Student: How does a binder cover a surface where greasy side chains lie among acidic and basic ones? The target is a type I restriction enzyme HsdR N-terminal domain-containing protein from Algoriphagus, and the binder is a nanobody, numbered sequentially along its chain.

Target sequence: MTPEEWVRQHWINFLINHHDFPRGLFSLEKGMKYNQLQKRTDLVVFGRDSKPYLLVECKAPAIKIDENTLSQAMVYNTKLNCPNLILSNGLVHVYLEYSIDGGRFVQRKKPPKTP

Starting nanobody: EVQLVESGGGLVQAGDSLRLSCTASGRTSGIYAAAWFRQAPGKEREFVSVIRIKLGIEDYADSVRGRFSISADSAKNTVYLQMNSLKPEDTAVYYCAVTGKFSAELAISEKDYDHWGQGTQVTVSS

This is the structural model for those sequences.
Amino acid sequence: MTPEEWVRQHWINFLINHHDFPRGLFSLEKGMKYNQLQKRTDLVVFGRDSKPYLLVECKAPAIKIDENTLSQAMVYNTKLNCPNLILSNGLVHVYLEYSIDGGRFVQRKKPPKTP
Amino acid sequence: EVQLVESGGGLVQAGDSLRLSCTASGRTSGIYAAAWFRQAPGKEREFVSVIRIKLGIEDYADSVRGRFSISADSAKNTVYLQMNSLKPEDTAVYYCAVTGKFSAELAISEKDYDHWGQGTQVTVSS
């Protein structure tokens, strides 16, 4: 198991067991196939409306979270249009939420609420 | 070295709007974030708003959220603060500041900022 996959499994476990995400959102056939086709460094959680809800970009702990890695995560999200984005190396986390009123991402101190 | 020049301050009535500008010159290529701070008479300087310039990610102090809007124009090396629905409590000298030191948390403390402007006075009457 790669270091990136360890970070990814941590977020799955955390979101389900400590942040009240329904386990069913991670086992939906659409979401499972999407995540299996992606590289192992990301996690996409779909909402109850079957639209993308949260993108978690996972990096190995040795990778610094910096402006470049943050920019890459935001650019990738333009393909998915998730309203919520987490960039994490397991040690450092950035939480972004799209503000409809402002038309821009705002940085939050906490992971997004469950869909 | 980076030099910052604020402009757009002035005297206005409660409920009015103002737009502040902060133009950077010199070695601007390393700047990742810009912020506005303000200092009212007899008070400590306080955080107002921050933007990650290239990414457009922003945050605000609670006292101005919903009324103030920060933006950046990288081509002009300029950061703006649009101040709407101004209140007498917004009366202060407004300072622009920039930093080249990345942090995963947004830089909301004065100590996070390397370069400061001279400030521009905003006075909101009645």

Tutor: It has to bury nonpolar surface without stranding charges. Initially, CDR2 lies against the target's helical Leu70 and Met74 and a neighbouring strand, while CDR3 reaches target Ile65, Asp66, Glu67 and Gln107. All structures and binding outcomes here are computed, not measured.

Student: The first trial is I57D/F102Q, in CDR2 and CDR3. How does it fare?

Tutor: It underperforms the starting design in silico. Binder Ile57 rests on target Leu70, Met74, Leu96 and Gln107, and binder Phe102 on target Ile65, Asp66 and Glu67. The polar replacements leave no reliable pose, plausibly through lost hydrophobic packing, though neither edit can be blamed alone.

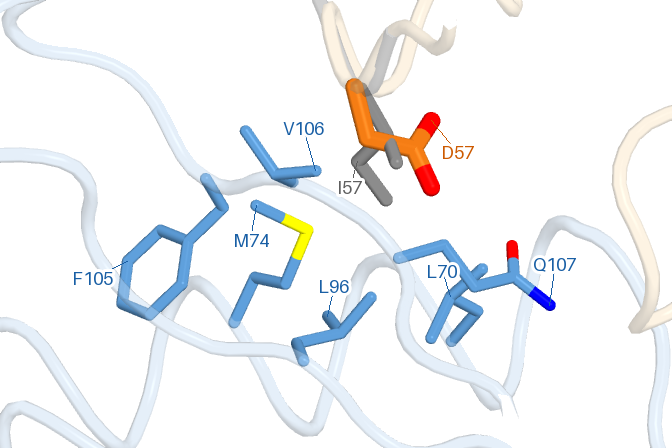
I57D overlaid on the earlier pose near target Leu70, Met74 and Leu96, with the old side chain gray, the new one orange and target residues blue. In every panel, a dashed line is a polar contact in that particular model; the discussion ignores those that don't recur across predictions.

Student: What about I57V alone?

Tutor: The model rates it less likely to bind and cannot place it confidently. Valine stays hydrophobic but is one carbon smaller, so the target's Leu70, Met74 and Leu96 patch may need isoleucine's reach.

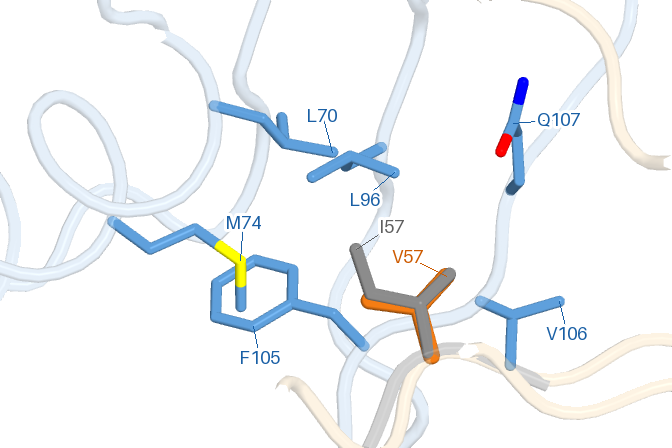
I57V beside target Leu70, Met74 and Leu96.

Student: And A104D, in CDR3?

Tutor: It underperforms in silico. Binder Ala104 hydrogen-bonds through its backbone to target Gln107, whereas the aspartate variant has no dependable pose. A carboxylate is probably costly to bury near target Val92 and Val94.

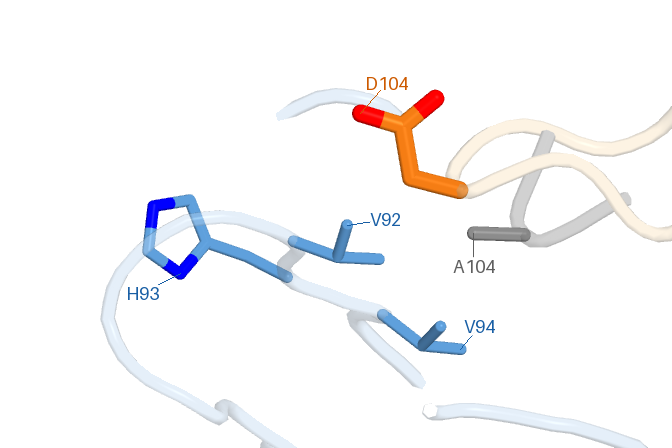
A104D near target Val92, His93 and Val94.

Student: What does L106K do, further along CDR3?

Tutor: Binding becomes less likely, by the model. Binder Leu106 leans on target Gln107, and with lysine the placement is uncertain. A flexible, charged chain may cover that glutamine poorly.

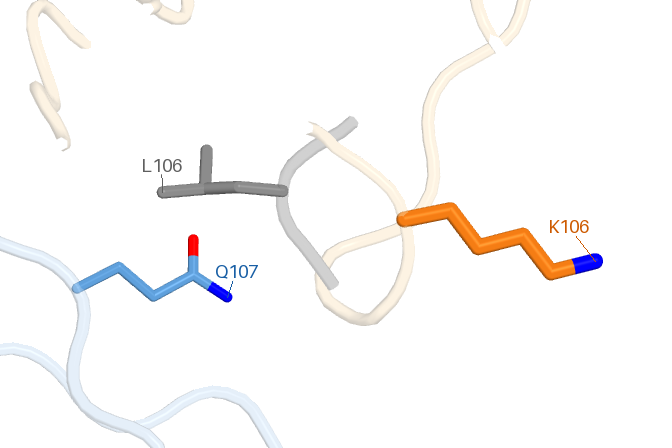
L106K overlaid on the earlier pose beside target Gln107.

Student: How about G56W, in CDR2?

Tutor: It ties in silico, so the starting design remains the incumbent. Binder Gly56 only grazes target Arg104 and Phe105. Tryptophan settles against that arginine, but the added contact brings no predicted benefit.

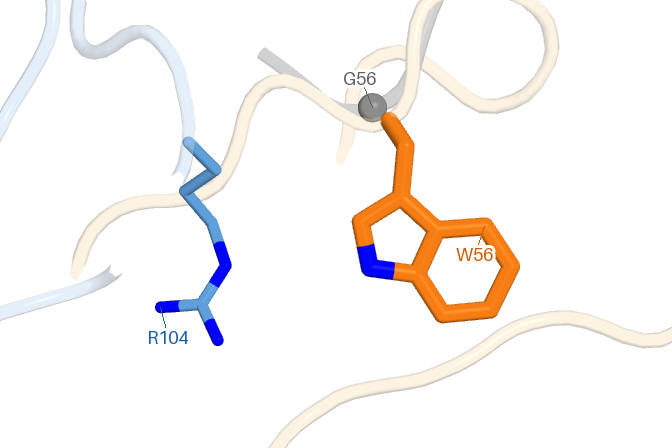
G56W beside target Arg104.

Student: What happens with A104P?

Tutor: It outperforms the incumbent in silico and is carried forward. Proline keeps the backbone hydrogen bond to target Gln107 and adds contact with target Ile65 and Val92. Its small nonpolar ring seems to suit these neighbours, and may also stiffen the loop.

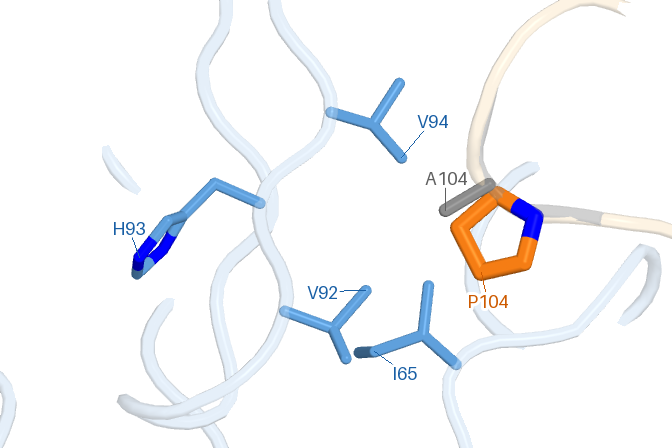
A104P among target Ile65, Val92, His93 and Val94.

Student: On that background, what of L55V in CDR2?

Tutor: It is about as likely to bind, by the model, and is not kept. Valine retains leucine's contacts with target Leu70, Ser71 and Met74, but not Glu67, which now pairs with binder Arg52. Binder Ile57 loses some packing, and binder Glu58 its backbone bond to target Phe105. Gains and losses may cancel.

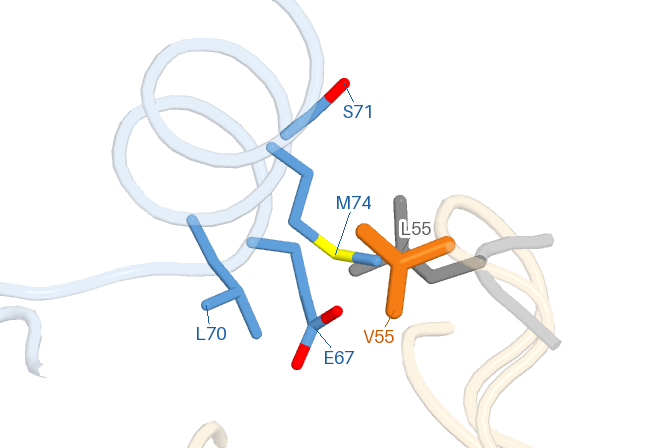
L55V beside target Glu67, Leu70, Ser71 and Met74.

Student: How does K54R/F102W do, spanning both loops?

Tutor: The pair outperforms in silico, and both edits join the incumbent. Binder Lys54 merely brushes target Glu67, whereas arginine forms a salt bridge with it. Tryptophan keeps phenylalanine's packing against target Asp66 and Glu67, reaches Ile65 and hydrogen-bonds to Glu67. Meanwhile, binder Ile57 gains target Phe105, and binder Tyr32 leaves the glutamate. Either edit, or both, could be responsible.

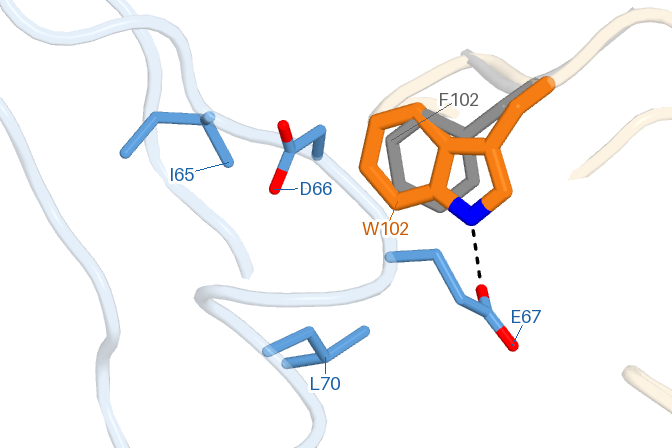
F102W beside target Ile65, Asp66, Glu67 and Leu70.

Student: And L106V?

Tutor: By the model, it is less likely to bind. Valine still touches target Gln107, but binder Asp59 loses contact with target Val106. Taken with the lysine trial, this suggests that leucine's size and nonpolar character both matter.

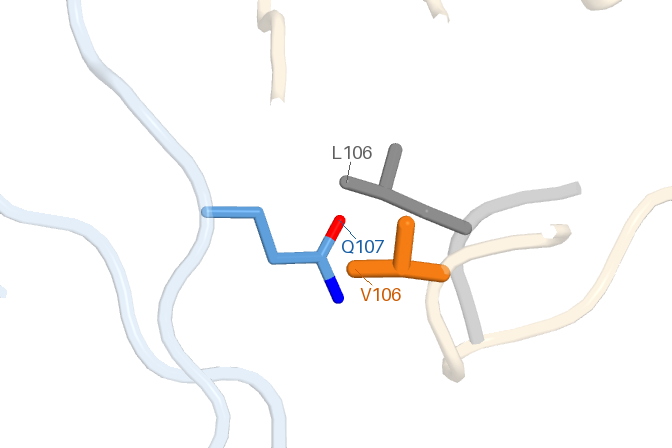
L106V beside target Gln107.

Student: What about R52Y, in CDR2?

Tutor: It underperforms by a wide margin in silico. Binder Arg52 hydrogen-bonds to target Gln107, and the tyrosine variant yields no trustworthy pose. A rigid ring may be unable to put a donor where arginine does.

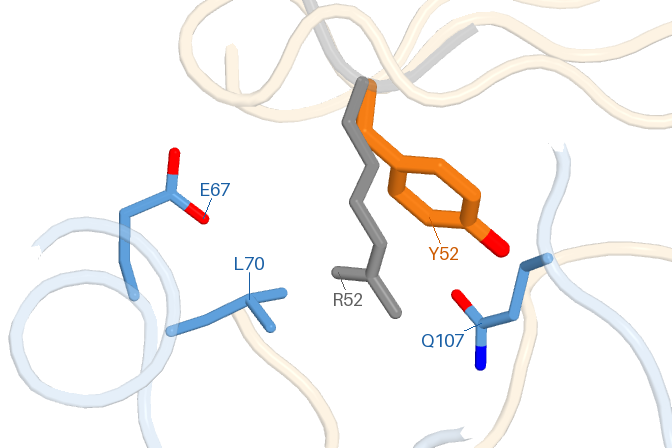
R52Y overlaid on the earlier pose near target Glu67, Leu70 and Gln107.

Student: How does P104F fare?

Tutor: The model finds it far less likely to bind. Binder Pro104 sits against target Val92 and bonds to target Gln107, while phenylalanine leaves the pose unresolved. Since both are nonpolar, the likely trouble is excess bulk or a changed loop shape.

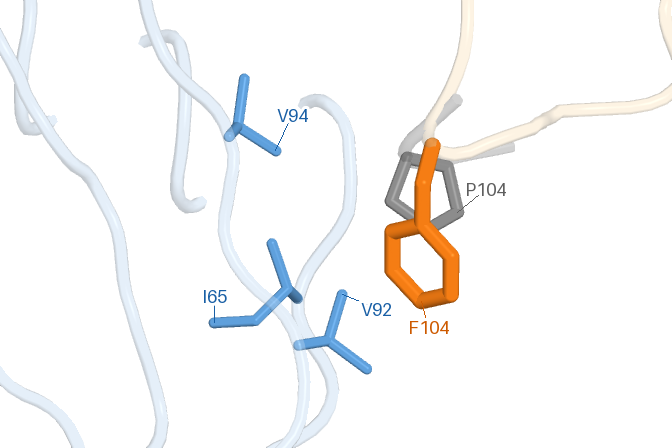
P104F near target Ile65, Val92 and Val94.

Student: And R52L?

Tutor: It underperforms heavily in silico, again without a reliable pose. Leucine's side chain cannot replace the hydrogen bond to target Gln107. With tyrosine also disfavored, the position appears to need arginine's length, charge or donor geometry.

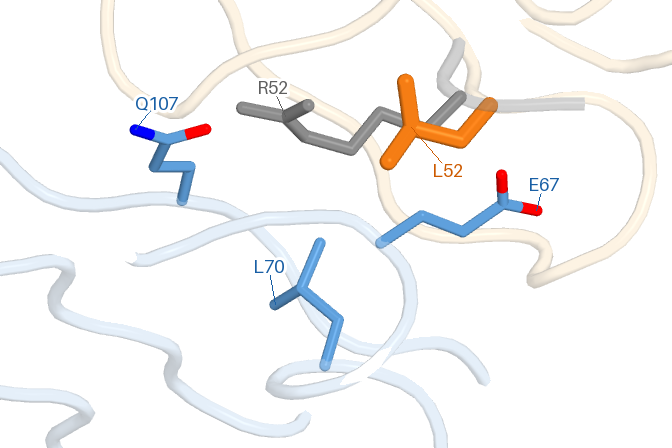
R52L near target Glu67, Leu70 and Gln107.

Student: What does E105V do, in CDR3?

Tutor: It is level with the incumbent in silico and is not kept. Both residues only skim target Gln107. Binder Tyr32 and Arg52 engage target Glu67, and binder Trp102 reaches target Val94, but binder Ile57 loses target Leu70, Phe105 and Gln107. These shifts may offset each other.

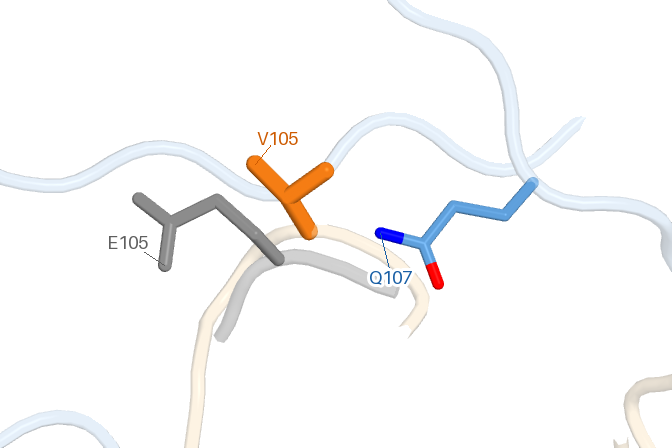
E105V near target Gln107.

Student: How about R54E?

Tutor: Binding is far less likely, by the model. The salt bridge to target Glu67 disappears, and the new glutamate finds no lasting partner, probably because like charges repel. Binder Arg52 picks up target Glu67 and Leu70, apparently without compensating, while binder Ile57 loses target Leu70 and binder Asp59 loses target Val106.

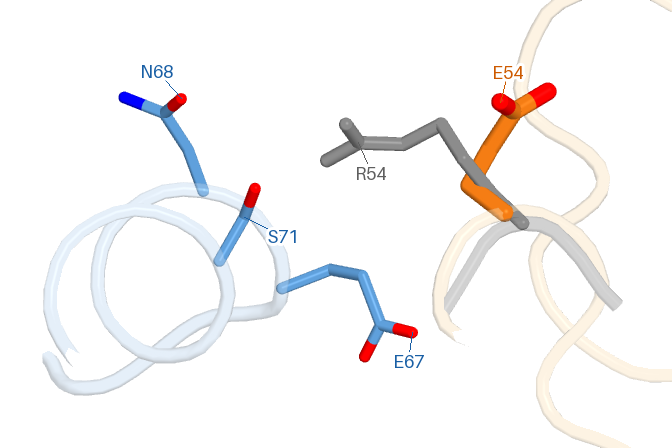
R54E near target Glu67, Asn68 and Ser71.

Student: What happens with S103T, in CDR3?

Tutor: It outperforms in silico and becomes the incumbent. Neither serine nor threonine holds a consistent target contact, though binder Tyr32, in CDR1, returns to target Glu67. Direct contacts do not explain the gain; threonine's branching might help shape the loop.

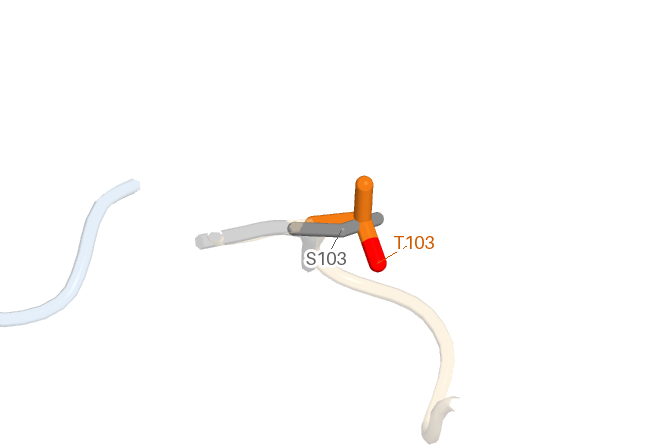
S103T, with no target residue close enough to draw.

Student: And E58V, in CDR2?

Tutor: This variant is more likely to bind, by the model, and is kept. Valine gives up glutamate's salt bridge to target Arg104, yet still lies against it, adds target Val106 and preserves the backbone pairing with target Phe105 and Gln107. Binder Gly56 gains a backbone hydrogen bond to target Arg104, while binder Asp59 loses target Val106. Valine favors strand conformations, which together with the nonpolar contact may outweigh the lost charge pair.

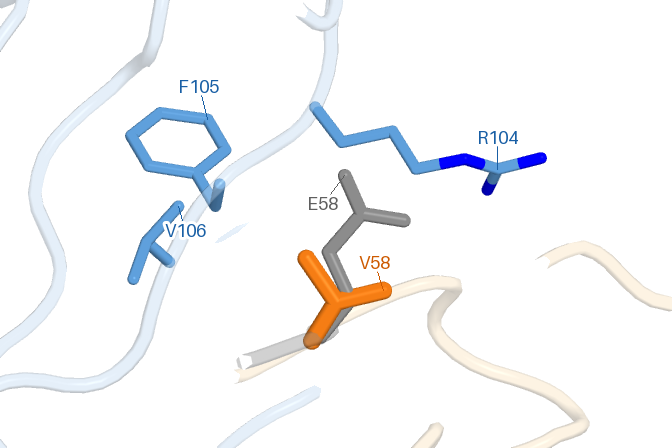
E58V beside target Arg104, Phe105 and Val106.

Student: Which design is best overall?

Tutor: The one carrying K54R/E58V/F102W/S103T/A104P. It far outperforms the start in silico, and its interface is confidently predicted.

Final nanobody: EVQLVESGGGLVQAGDSLRLSCTASGRTSGIYAAAWFRQAPGKEREFVSVIRIRLGIVDYADSVRGRFSISADSAKNTVYLQMNSLKPEDTAVYYCAVTGKWTPELAISEKDYDHWGQGTQVTVSS

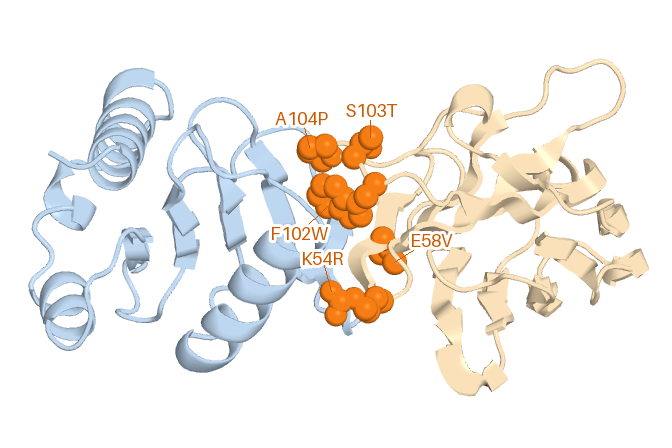
The final complex, with the target pale blue, the binder pale orange and side chains that differ from the start as orange spheres.

Student: So what does this target want from a binder?

Tutor: In CDR2, the predictions favor nonpolar cover for target Leu70 and Met74, with isoleucine at binder position 57 and either leucine or valine at 55. They favor valine at 58, whose backbone pairs with the target's strand, and arginine at 52 to bond with target Gln107. Around target Glu67, they prefer binder Arg54 and Trp102, introduced together. Elsewhere in CDR3, they favor threonine at 103, compact proline at 104 and leucine at 106.

By the same predictions, avoid an acid at binder position 54, tyrosine or leucine at 52, and aspartate or a bulky aromatic at 104. Shortening binder Ile57 or Leu106 to valine is also disfavored, as is lysine at 106.